# An antibody Fv against a Margulisiibacteriota toxin

The target is a toxin from unclassified Candidatus Margulisiibacteriota: MKYTFSTHFLERLEERNISIEDVAALVYGEVDTIIVPSKTDEEIYLRLGFIRGKGLAVIVNRVTGVLVTVRRMRTNEERLF

The starting Fv, with heavy chain (HC) and light chain (LC) each numbered sequentially: VH: EVKLLESGPGLVAPSESLSITCTISGFSVAKIDVSWIRQPPGKGLEWLGVIQKNGNTYFNSLFKSRLSITRDNSKSQVFLEMDSLQTDDTAMYYCAKAFQRGLFLYWGQGTSVTVSS VL: EIVMTQSPKFMSTSIGDRVNITCKATQNAGNNITWYQQKPGQSPQALIFLVSNLFTGVPARFTGSGSGTDFTLTINNVKSEDLADYFCLQNHGNPRTFGSGTKLEIK

This is the structural model for those sequences.
Amino acid sequence: MKYTFSTHFLERLEERNISIEDVAALVYGEVDTIIVPSKTDEEIYLRLGFIRGKGLAVIVNRVTGVLVTVRRMRTNEERLF
Amino acid sequence: EVKLLESGPGLVAPSESLSITCTISGFSVAKIDVSWIRQPPGKGLEWLGVIQKNGNTYFNSLFKSRLSITRDNSKSQVFLEMDSLQTDDTAMYYCAKAFQRGLFLYWGQGTSVTVSS
Amino acid sequence: EIVMTQSPKFMSTSIGDRVNITCKATQNAGNNITWYQQKPGQSPQALIFLVSNLFTGVPARFTGSGSGTDFTLTINNVKSEDLADYFCLQNHGNPRTFGSGTKLEIK
């Protein structure tokens, strides 16, 4: 399934100063990633990875392919690496 | 939710100046990059220039000597001014919100400008 | 300036066909290629960015490919609502330049 980028998701990137290229590389690239399933919604996963020294967490709907939101990793998520 | 709306004179005589206003709602005009793009009848799109959120402007070199782009944050408006219009400046004029890497996601509906004697 | 040349200029196709629209750049355009669709009487709408990434709401039958100087938009299983003009945009070099455009008609 190909992932899709909504205008809402892209606005979140601007707000958080995260580049489109980094997100695309994380969700499609072979960068070391950890996939963490949601405890409350089996369609939702977090994709965690480091891009150019920045820890990113991308929230993904695996069924629809929609990128839900993006943020920097939290400290407890960084420990998974 | 970002909306852009162009407003212009419609008809302009040759050698006169053009002034077009882009009114923006749904987002602060001071937080976005706004580009101007035109489309001559039956032809492709031409990028004219941009005003960045920090206030810096950049112009297509083919038009640079004739263009000015300014902004009024209190009115949520961006202005395009073009001097010395000729008939080949007849086009649909758009303002568009530029996202990272010059990606234009939000476009106004466009305003038609005809340059005719 | 990087010139983007599209081909074909015009294409008439049938529902269900596969269509390829190409853009050739005069210089390396990297991966900064966006494809736009402009339906009659409407403003352009972005379909694909960074060569191959789809926006939400764009049908999966639209795909993008290419690198360097050669880029392709492919429409699989063409539908009547695909009647439009299609443009590439490079934002690798300044000024930003649009492709010459392709008019797609449906028979």
């Amino acid at each position: 399934m190909k992932y899709t980028f909504s205008t809402h998701f892209l606005e979140r990137l601007e707000e958080r100063n995260i580049s489109i290229e980094d997100v695309a590389a994380l969700v499609y690239g072979e960068v070391d990633t950890i996939i963490v399933p949601s405890k409350t919604d089996e369609e939702i996963y977090l994709r965690l990875g480091f891009i150019r020294g920045k820890g990113l967490a991308v929230i993904v709907n695996r069924v629809t392919g929609v990128l839900v939101t993006v943020r920097r990793m939290r400290t407890n998520e960084e420990r998974l690496f | 939710e970002v909306k852009l709306l162009e407003s212009g004179p419609g008809l302009v005589a040759p050698s006169e100046s053009l002034s077009i206003t882009c009114t923006i709602s749904g987002f602060s005009v001071a937080k976005i990059d706004v580009s101007w793009i035109r489309q001559p009848p039956g032809k492709g799109l031409e990028w004219l220039g941009v005003i960045q959120k920090n206030g810096n402007t950049y112009f297509n070199s083919l038009f640079k000597s004739r263009l000015s782009i300014t902004r009024d944050n209190s009115k949520s408006q961006v202005f395009l001014e073009m001097d010395s219009l000729q008939t080949d400046d007849t086009a649909m004029y758009y303002c568009a919100k530029a996202f990272q890497r010059g990606l234009f996601l939000y476009w106004g509906q466009g305003t038609s400008v005809t340059v005719s004697s | 300036e990087i010139v983007m040349t599209q081909s074909p200029k015009f294409m008439s196709t049938s529902i269900g066909d596969r269509v390829n629209i190409t853009c050739k750049a005069t210089q390396n355009a990297g991966n900064n290629i966006t494809w736009y669709q402009q339906k009659p009487g409407q403003s352009p709408q972005a379909l694909i960015f960074l060569v191959s990434n789809l926006f939400t709401g764009v049908p999966a039958r639209f795909t993008g490919s290419g690198s360097g100087t050669d880029f392709t938009l492919t429409i699989n299983n063409v539908k009547s609502e695909d009647l439009a003009d299609y443009f590439c945009l490079q934002n690798h070099g300044n000024p930003r330049t649009f492709g010459s455009g392709t008019k797609l008609e449906i028979k």

Every structure and every change in binding we discuss is predicted rather than measured.

## CDR-L2 and CDR-H3

We begin with HC R101->Y/LC S52->W/LC N53->L. R101 forms a salt bridge with target E21, S52 grazes target K2, and N53 rests on target F5. Introduced into the binder, these mutations improve the predicted affinity, and this mutant becomes our template, the design we build on and compare against.

Y101 hydrogen-bonds to E21 and packs on target I20, W52 reaches target Y28, and L53 covers F5 and target A24. Together they probably help by burying more nonpolar surface.

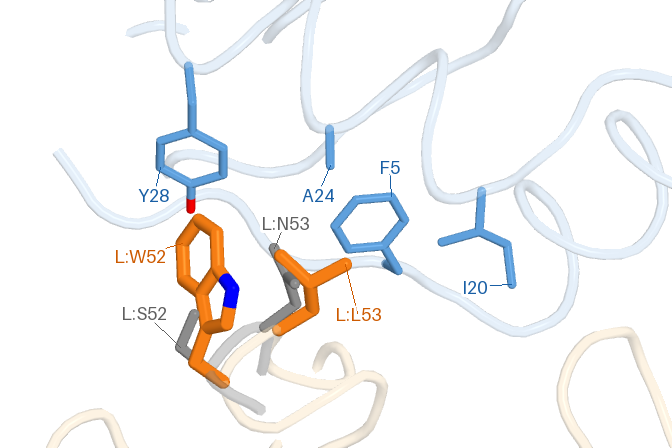
LC N53->L and S52->W beside target F5, I20, A24 and Y28, with old side chains gray, new ones orange and target residues blue. Dashes in these pictures mark polar contacts in a single prediction; the text follows the consensus of the predictions, so the two can differ.

Now take HC L105->Q/LC W52->E/LC F55->N. L105 lies against target T7 and L10, W52 against target Y28, and F55 along target F5, S6 and T7. Against the template, this mutant's predicted binding is far worse.

No reliable bound structure emerges. Putting polar groups in place of these hydrophobic ones plausibly undermines the packing, though we cannot single out a position.

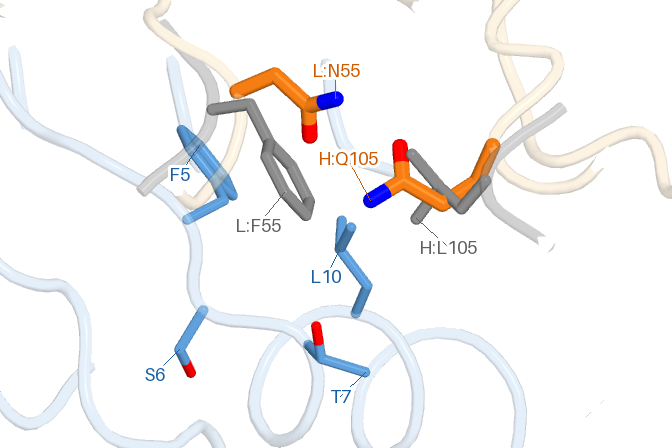
LC F55->N and HC L105->Q with target F5, S6, T7 and L10.

Next is LC L54->A/LC F55->L. L54 touches target T4 and makes a backbone hydrogen bond with target F5, while F55 covers target F5 through T7. Under this pair, predicted affinity goes up sharply, and we have a new template.

A54 keeps the backbone bond, and L55 only brushes the target. The backbone of LC F62 gains a hydrogen bond to target K2, while LC T56 loses one to F5. Smaller, still nonpolar side chains may let the loop settle against the toxin's N-terminal stretch.

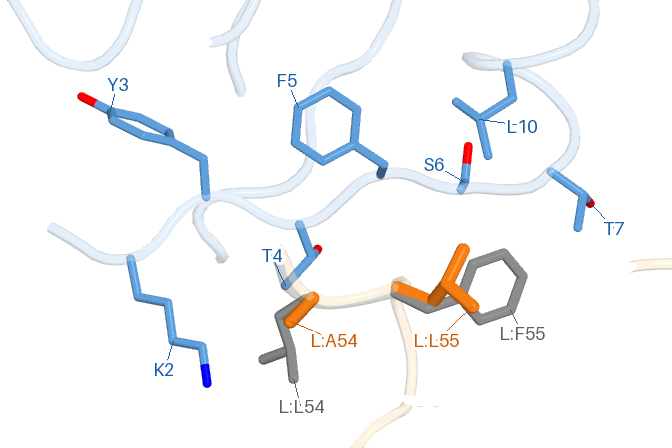
LC F55->L and L54->A along target K2 through T7 and L10.

Consider HC Y101->V/HC Y106->R. Y101 packs on target I20 and hydrogen-bonds to target E21, and Y106 hydrogen-bonds to target E11. The binder bearing both is predicted to stick about as well as the template, which we keep.

V101 hardly reaches I20 or E21, and LC N31 loses its bond to E21. R106, however, packs on target T7 and forms a salt bridge with E11, so a gain may be offsetting a loss.

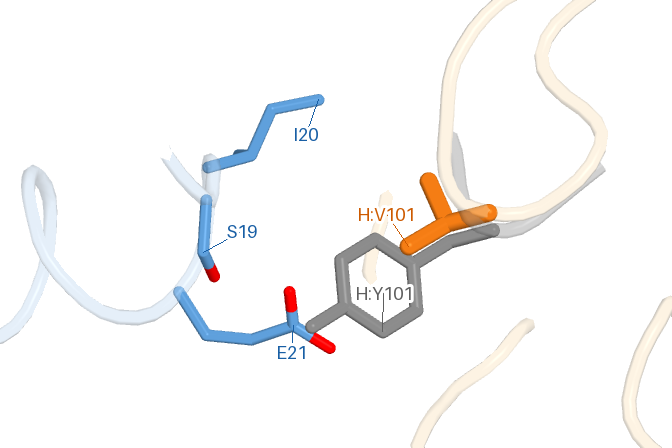
HC Y101->V near target S19, I20 and E21.

In HC A98->V/HC L105->V, both original residues make only light contact, A98 with target E14 and L105 with target T7 and L10. Adding these mutations should make binding tighter, so we carry them forward.

V105 packs on T7, V98 still only skims E14, and HC F27 now meets target E11. Beta-branched valines may steady the base of CDR-H3.

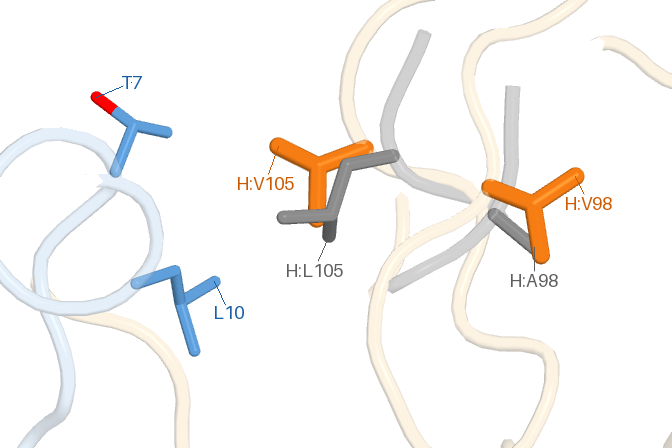
HC L105->V and A98->V with target T7 and L10.

We turn to HC Y106->L/LC T56->I. Y106 packs on target T7 and hydrogen-bonds to target E11. T56 hydrogen-bonds to target T4 and the backbones of target F5 and S6. These mutations severely compromise the predicted affinity, and the template stays.

Both new residues still pack, but of those hydrogen bonds only the backbone pairing with F5 survives. HC F27 also leaves E11. Nonpolar bulk seems a poor substitute for these hydroxyl groups.

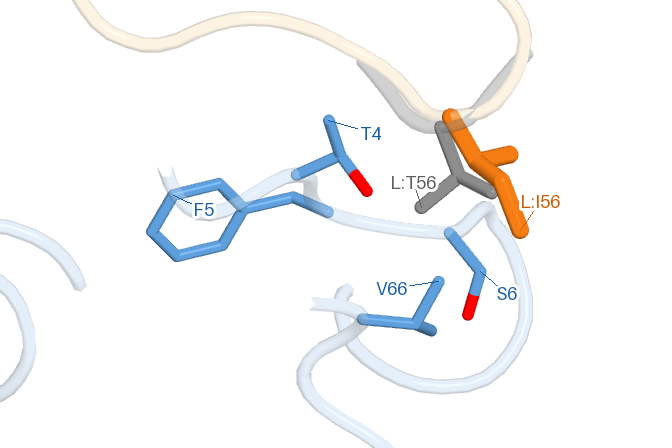
LC T56->I beside target T4, F5, S6 and V66.

## Around target L10 and E14

Our next mutant is HC F99->H/LC A54->R/LC N94->T. F99 spans target L10, E11 and E14, A54 pairs with the backbone of target F5, and N94 has no lasting contact. Its computed binding is judged far worse than the template's, so we set it aside.

H99 hydrogen-bonds to the L10 backbone and trades E11 for target I20. R54 packs on target T4, but LC F62 loses its bond to target K2. A more polar ring at HC 99, or renewed bulk at LC 54, could be responsible.

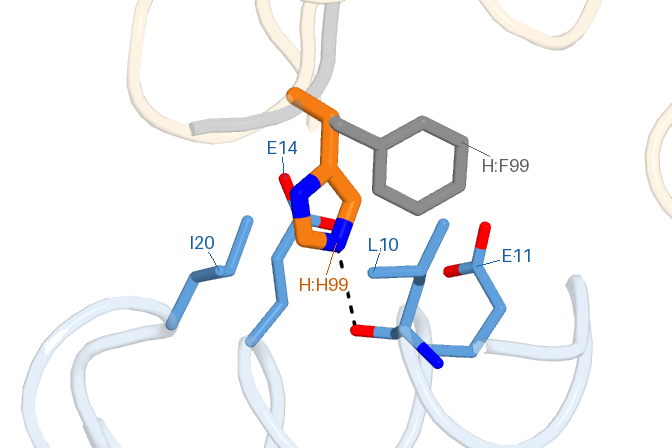
HC F99->H among target L10, E11, E14 and I20.

HC F99->N/LC N31->K replaces that same ring and the asparagine that hydrogen-bonds to target E21. Here predicted affinity goes down, and the template is unchanged.

N99 scarcely touches target L10, and K31, despite its charge, finds no stable partner. The salt bridge to target E14 passes from HC K97 to HC K53. Lost packing and the lost E21 bond probably both contribute.

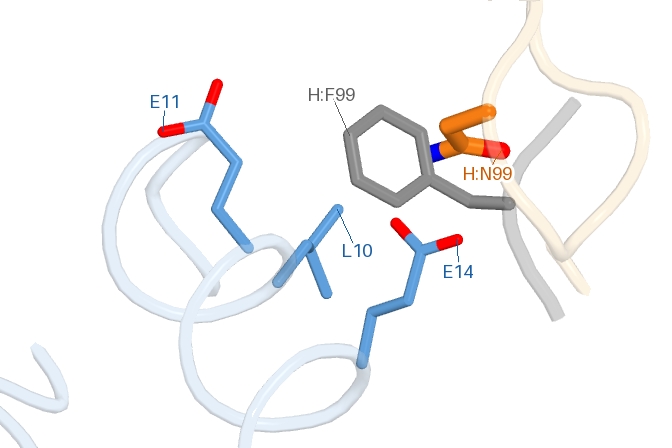
HC F99->N with target L10, E11 and E14.

With HC V98->I/HC L103->T we change marginal contacts: V98 grazes target E14, and L103 grazes target L10. This binder is expected to stick far worse than the template, and we drop it.

I98 remains marginal, T103 loses touch, and HC F99 shifts from target E11 toward target L13 and I20. The contacts hardly explain so large a fall, but these residues may shape the loop.

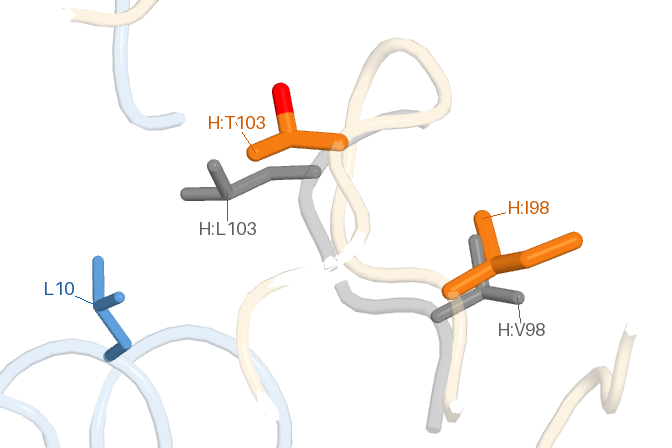
HC V98->I and L103->T near target L10.

Then comes HC K97->S/HC L103->V. K97 forms the salt bridge with target E14, and L103 sits lightly on target L10. Making these changes should weaken binding greatly, so neither is kept.

Neither new residue holds a contact, although the HC Q100 backbone picks up E14. The missing charge pair is a natural suspect, but L103 was also replaced in the previous mutant, with a similar result.

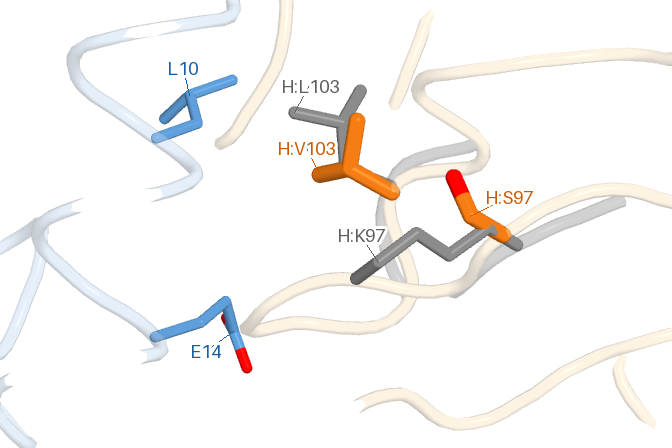
HC K97->S and L103->V with target L10 and E14.

## Beside target T7 and at the periphery

Look now at HC Y106->L/LC L55->E. Y106 engages target T7 and E11, while L55 brushes target T4, F5 and L10. With this pair introduced, predicted affinity is badly compromised, and we stay with the template.

The complex cannot be modelled with confidence. Leucine cannot hydrogen-bond to E11, and glutamate puts a charge beside hydrophobic F5 and L10, so either could be at fault.

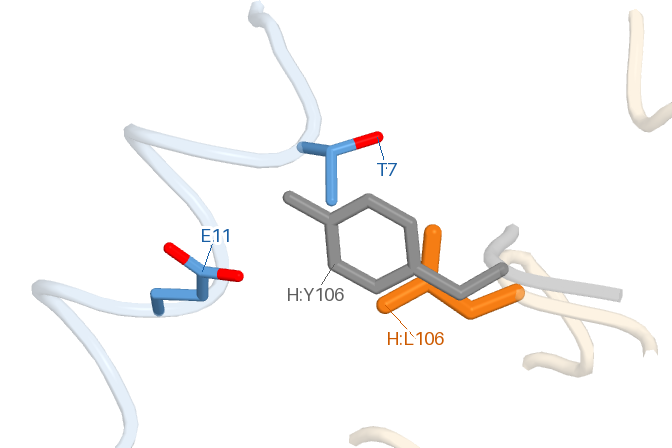
HC Y106->L beside target T7 and E11.

HC Q52->W/HC F104->M/LC G93->S alters residues with no persistent target contact. The mutant's predicted binding is judged roughly equivalent, and the template stands.

The replacements do not engage the toxin either, which probably explains the tolerance. Elsewhere, HC L103 gains packing on target L10 as HC F27 leaves target E11.

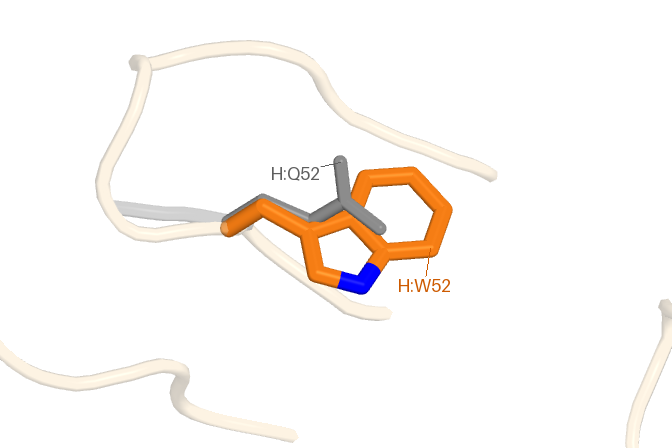
HC Q52->W, with no target residue close enough to draw.

## The surface around target I20 and F5

Here is HC F99->L/HC Y101->W/LC F49->M. F99 covers target L10, E11 and E14, Y101 engages target I20 and E21, and F49 packs on target F5 and I20. Under these mutations, computed affinity goes down steeply, and we discard them.

L99 keeps the same partners, but W101 abandons E21 for L10 and target L13, and M49 swaps F5 for L10. HC K97 switches from E14 to E11. The rearrangement suggests a poorer fit despite plenty of hydrophobic contact.

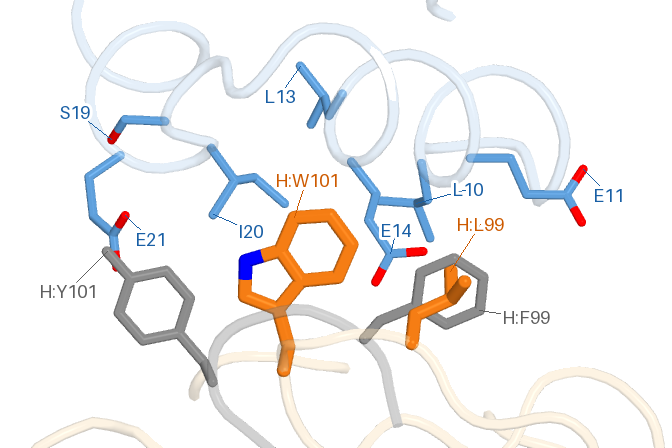
HC Y101->W and F99->L with target L10, E11, L13, E14 and S19 through E21.

Compare HC Y101->F/LC L53->V. The Y101 hydroxyl bonds to target E21, and L53 bridges target F5 and A24. The binder bearing these is predicted to stick far worse than the template, which again stays.

F101 retains the packing without the hydrogen bond, and V53 no longer reaches A24. Both may matter, but valine at HC 101 was tolerated alongside R106, so we cannot call the hydroxyl essential.

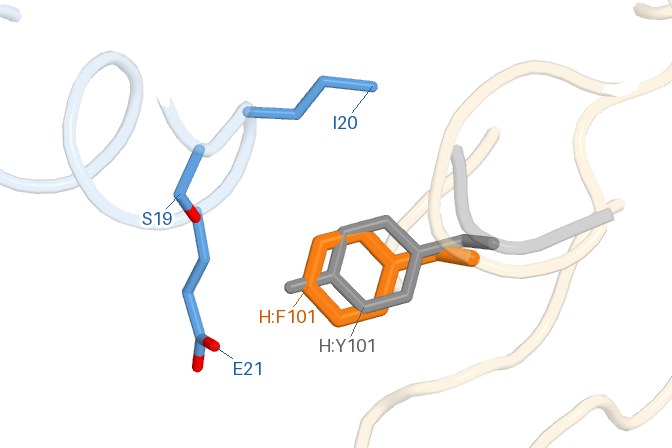
HC Y101->F near target S19, I20 and E21.

In HC F27->L/LC L53->Y, the original residues pack on target E11 and on target F5 and A24, respectively. Adding this pair should make binding weaker, so it is not adopted.

L27 loses contact. Y53 keeps F5 and A24 and extends to target Y28, but LC W52 comes away from Y28, suggesting that the rings compete for space.

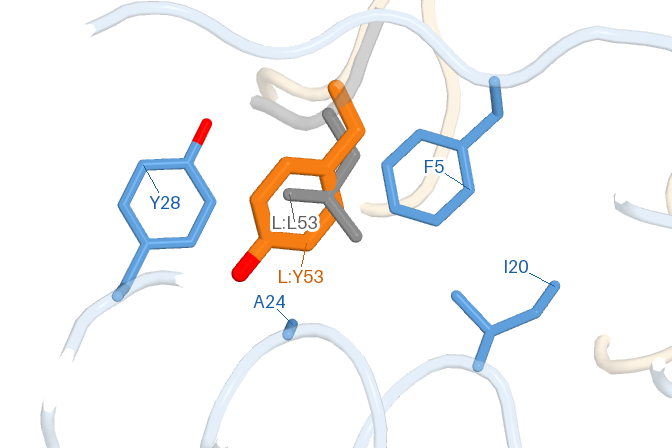
LC L53->Y with target F5, I20, A24 and Y28.

## What this toxin wants from a binder

The best design carries HC A98->V/R101->Y/L105->V and LC S52->W/N53->L/L54->A/F55->L. It is predicted to bind far better than the start, with a confidently modelled interface: VH: EVKLLESGPGLVAPSESLSITCTISGFSVAKIDVSWIRQPPGKGLEWLGVIQKNGNTYFNSLFKSRLSITRDNSKSQVFLEMDSLQTDDTAMYYCAKVFQYGLFVYWGQGTSVTVSS VL: EIVMTQSPKFMSTSIGDRVNITCKATQNAGNNITWYQQKPGQSPQALIFLVWLALTGVPARFTGSGSGTDFTLTINNVKSEDLADYFCLQNHGNPRTFGSGTKLEIK

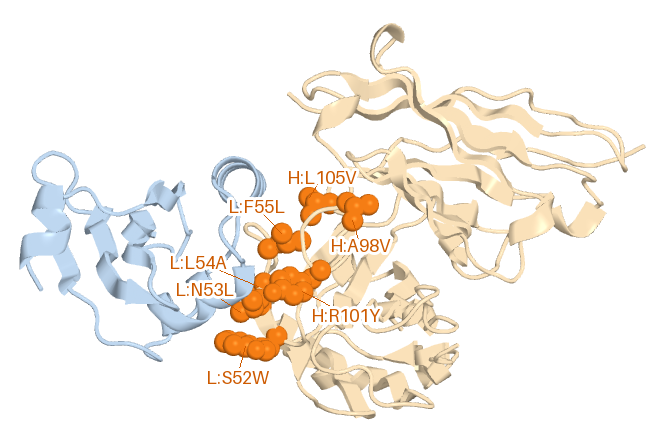
The final complex, with the target pale blue, the binder pale orange and the changed side chains as orange spheres.

Because mutations came in groups, our lessons about single positions are inferences. The predictions favor hydrophobic cover for target F5, I20, A24 and Y28, supplied by LC F49, L50, W52 and L53, and a phenylalanine at HC 99 over target L10. Along the toxin's N-terminal stretch, they favor backbone pairing through a small LC A54, leucine at LC 55 and the hydroxyl of LC T56.

They also favor polar partners for the target's glutamates: HC K97 for E14, tyrosine or perhaps arginine at HC 106 for E11, and HC Y101 with LC N31 for E21. HC Q100 holds the backbone of target I18 and I20, while HC V98, L103 and V105 appear to support the loop.

The changes to avoid, on these predictions, are polar residues at LC 55 or HC 99, smaller ones at HC 103, crowding at LC 53, and trading the hydrogen bonds of HC 106 and LC 56 for packing alone.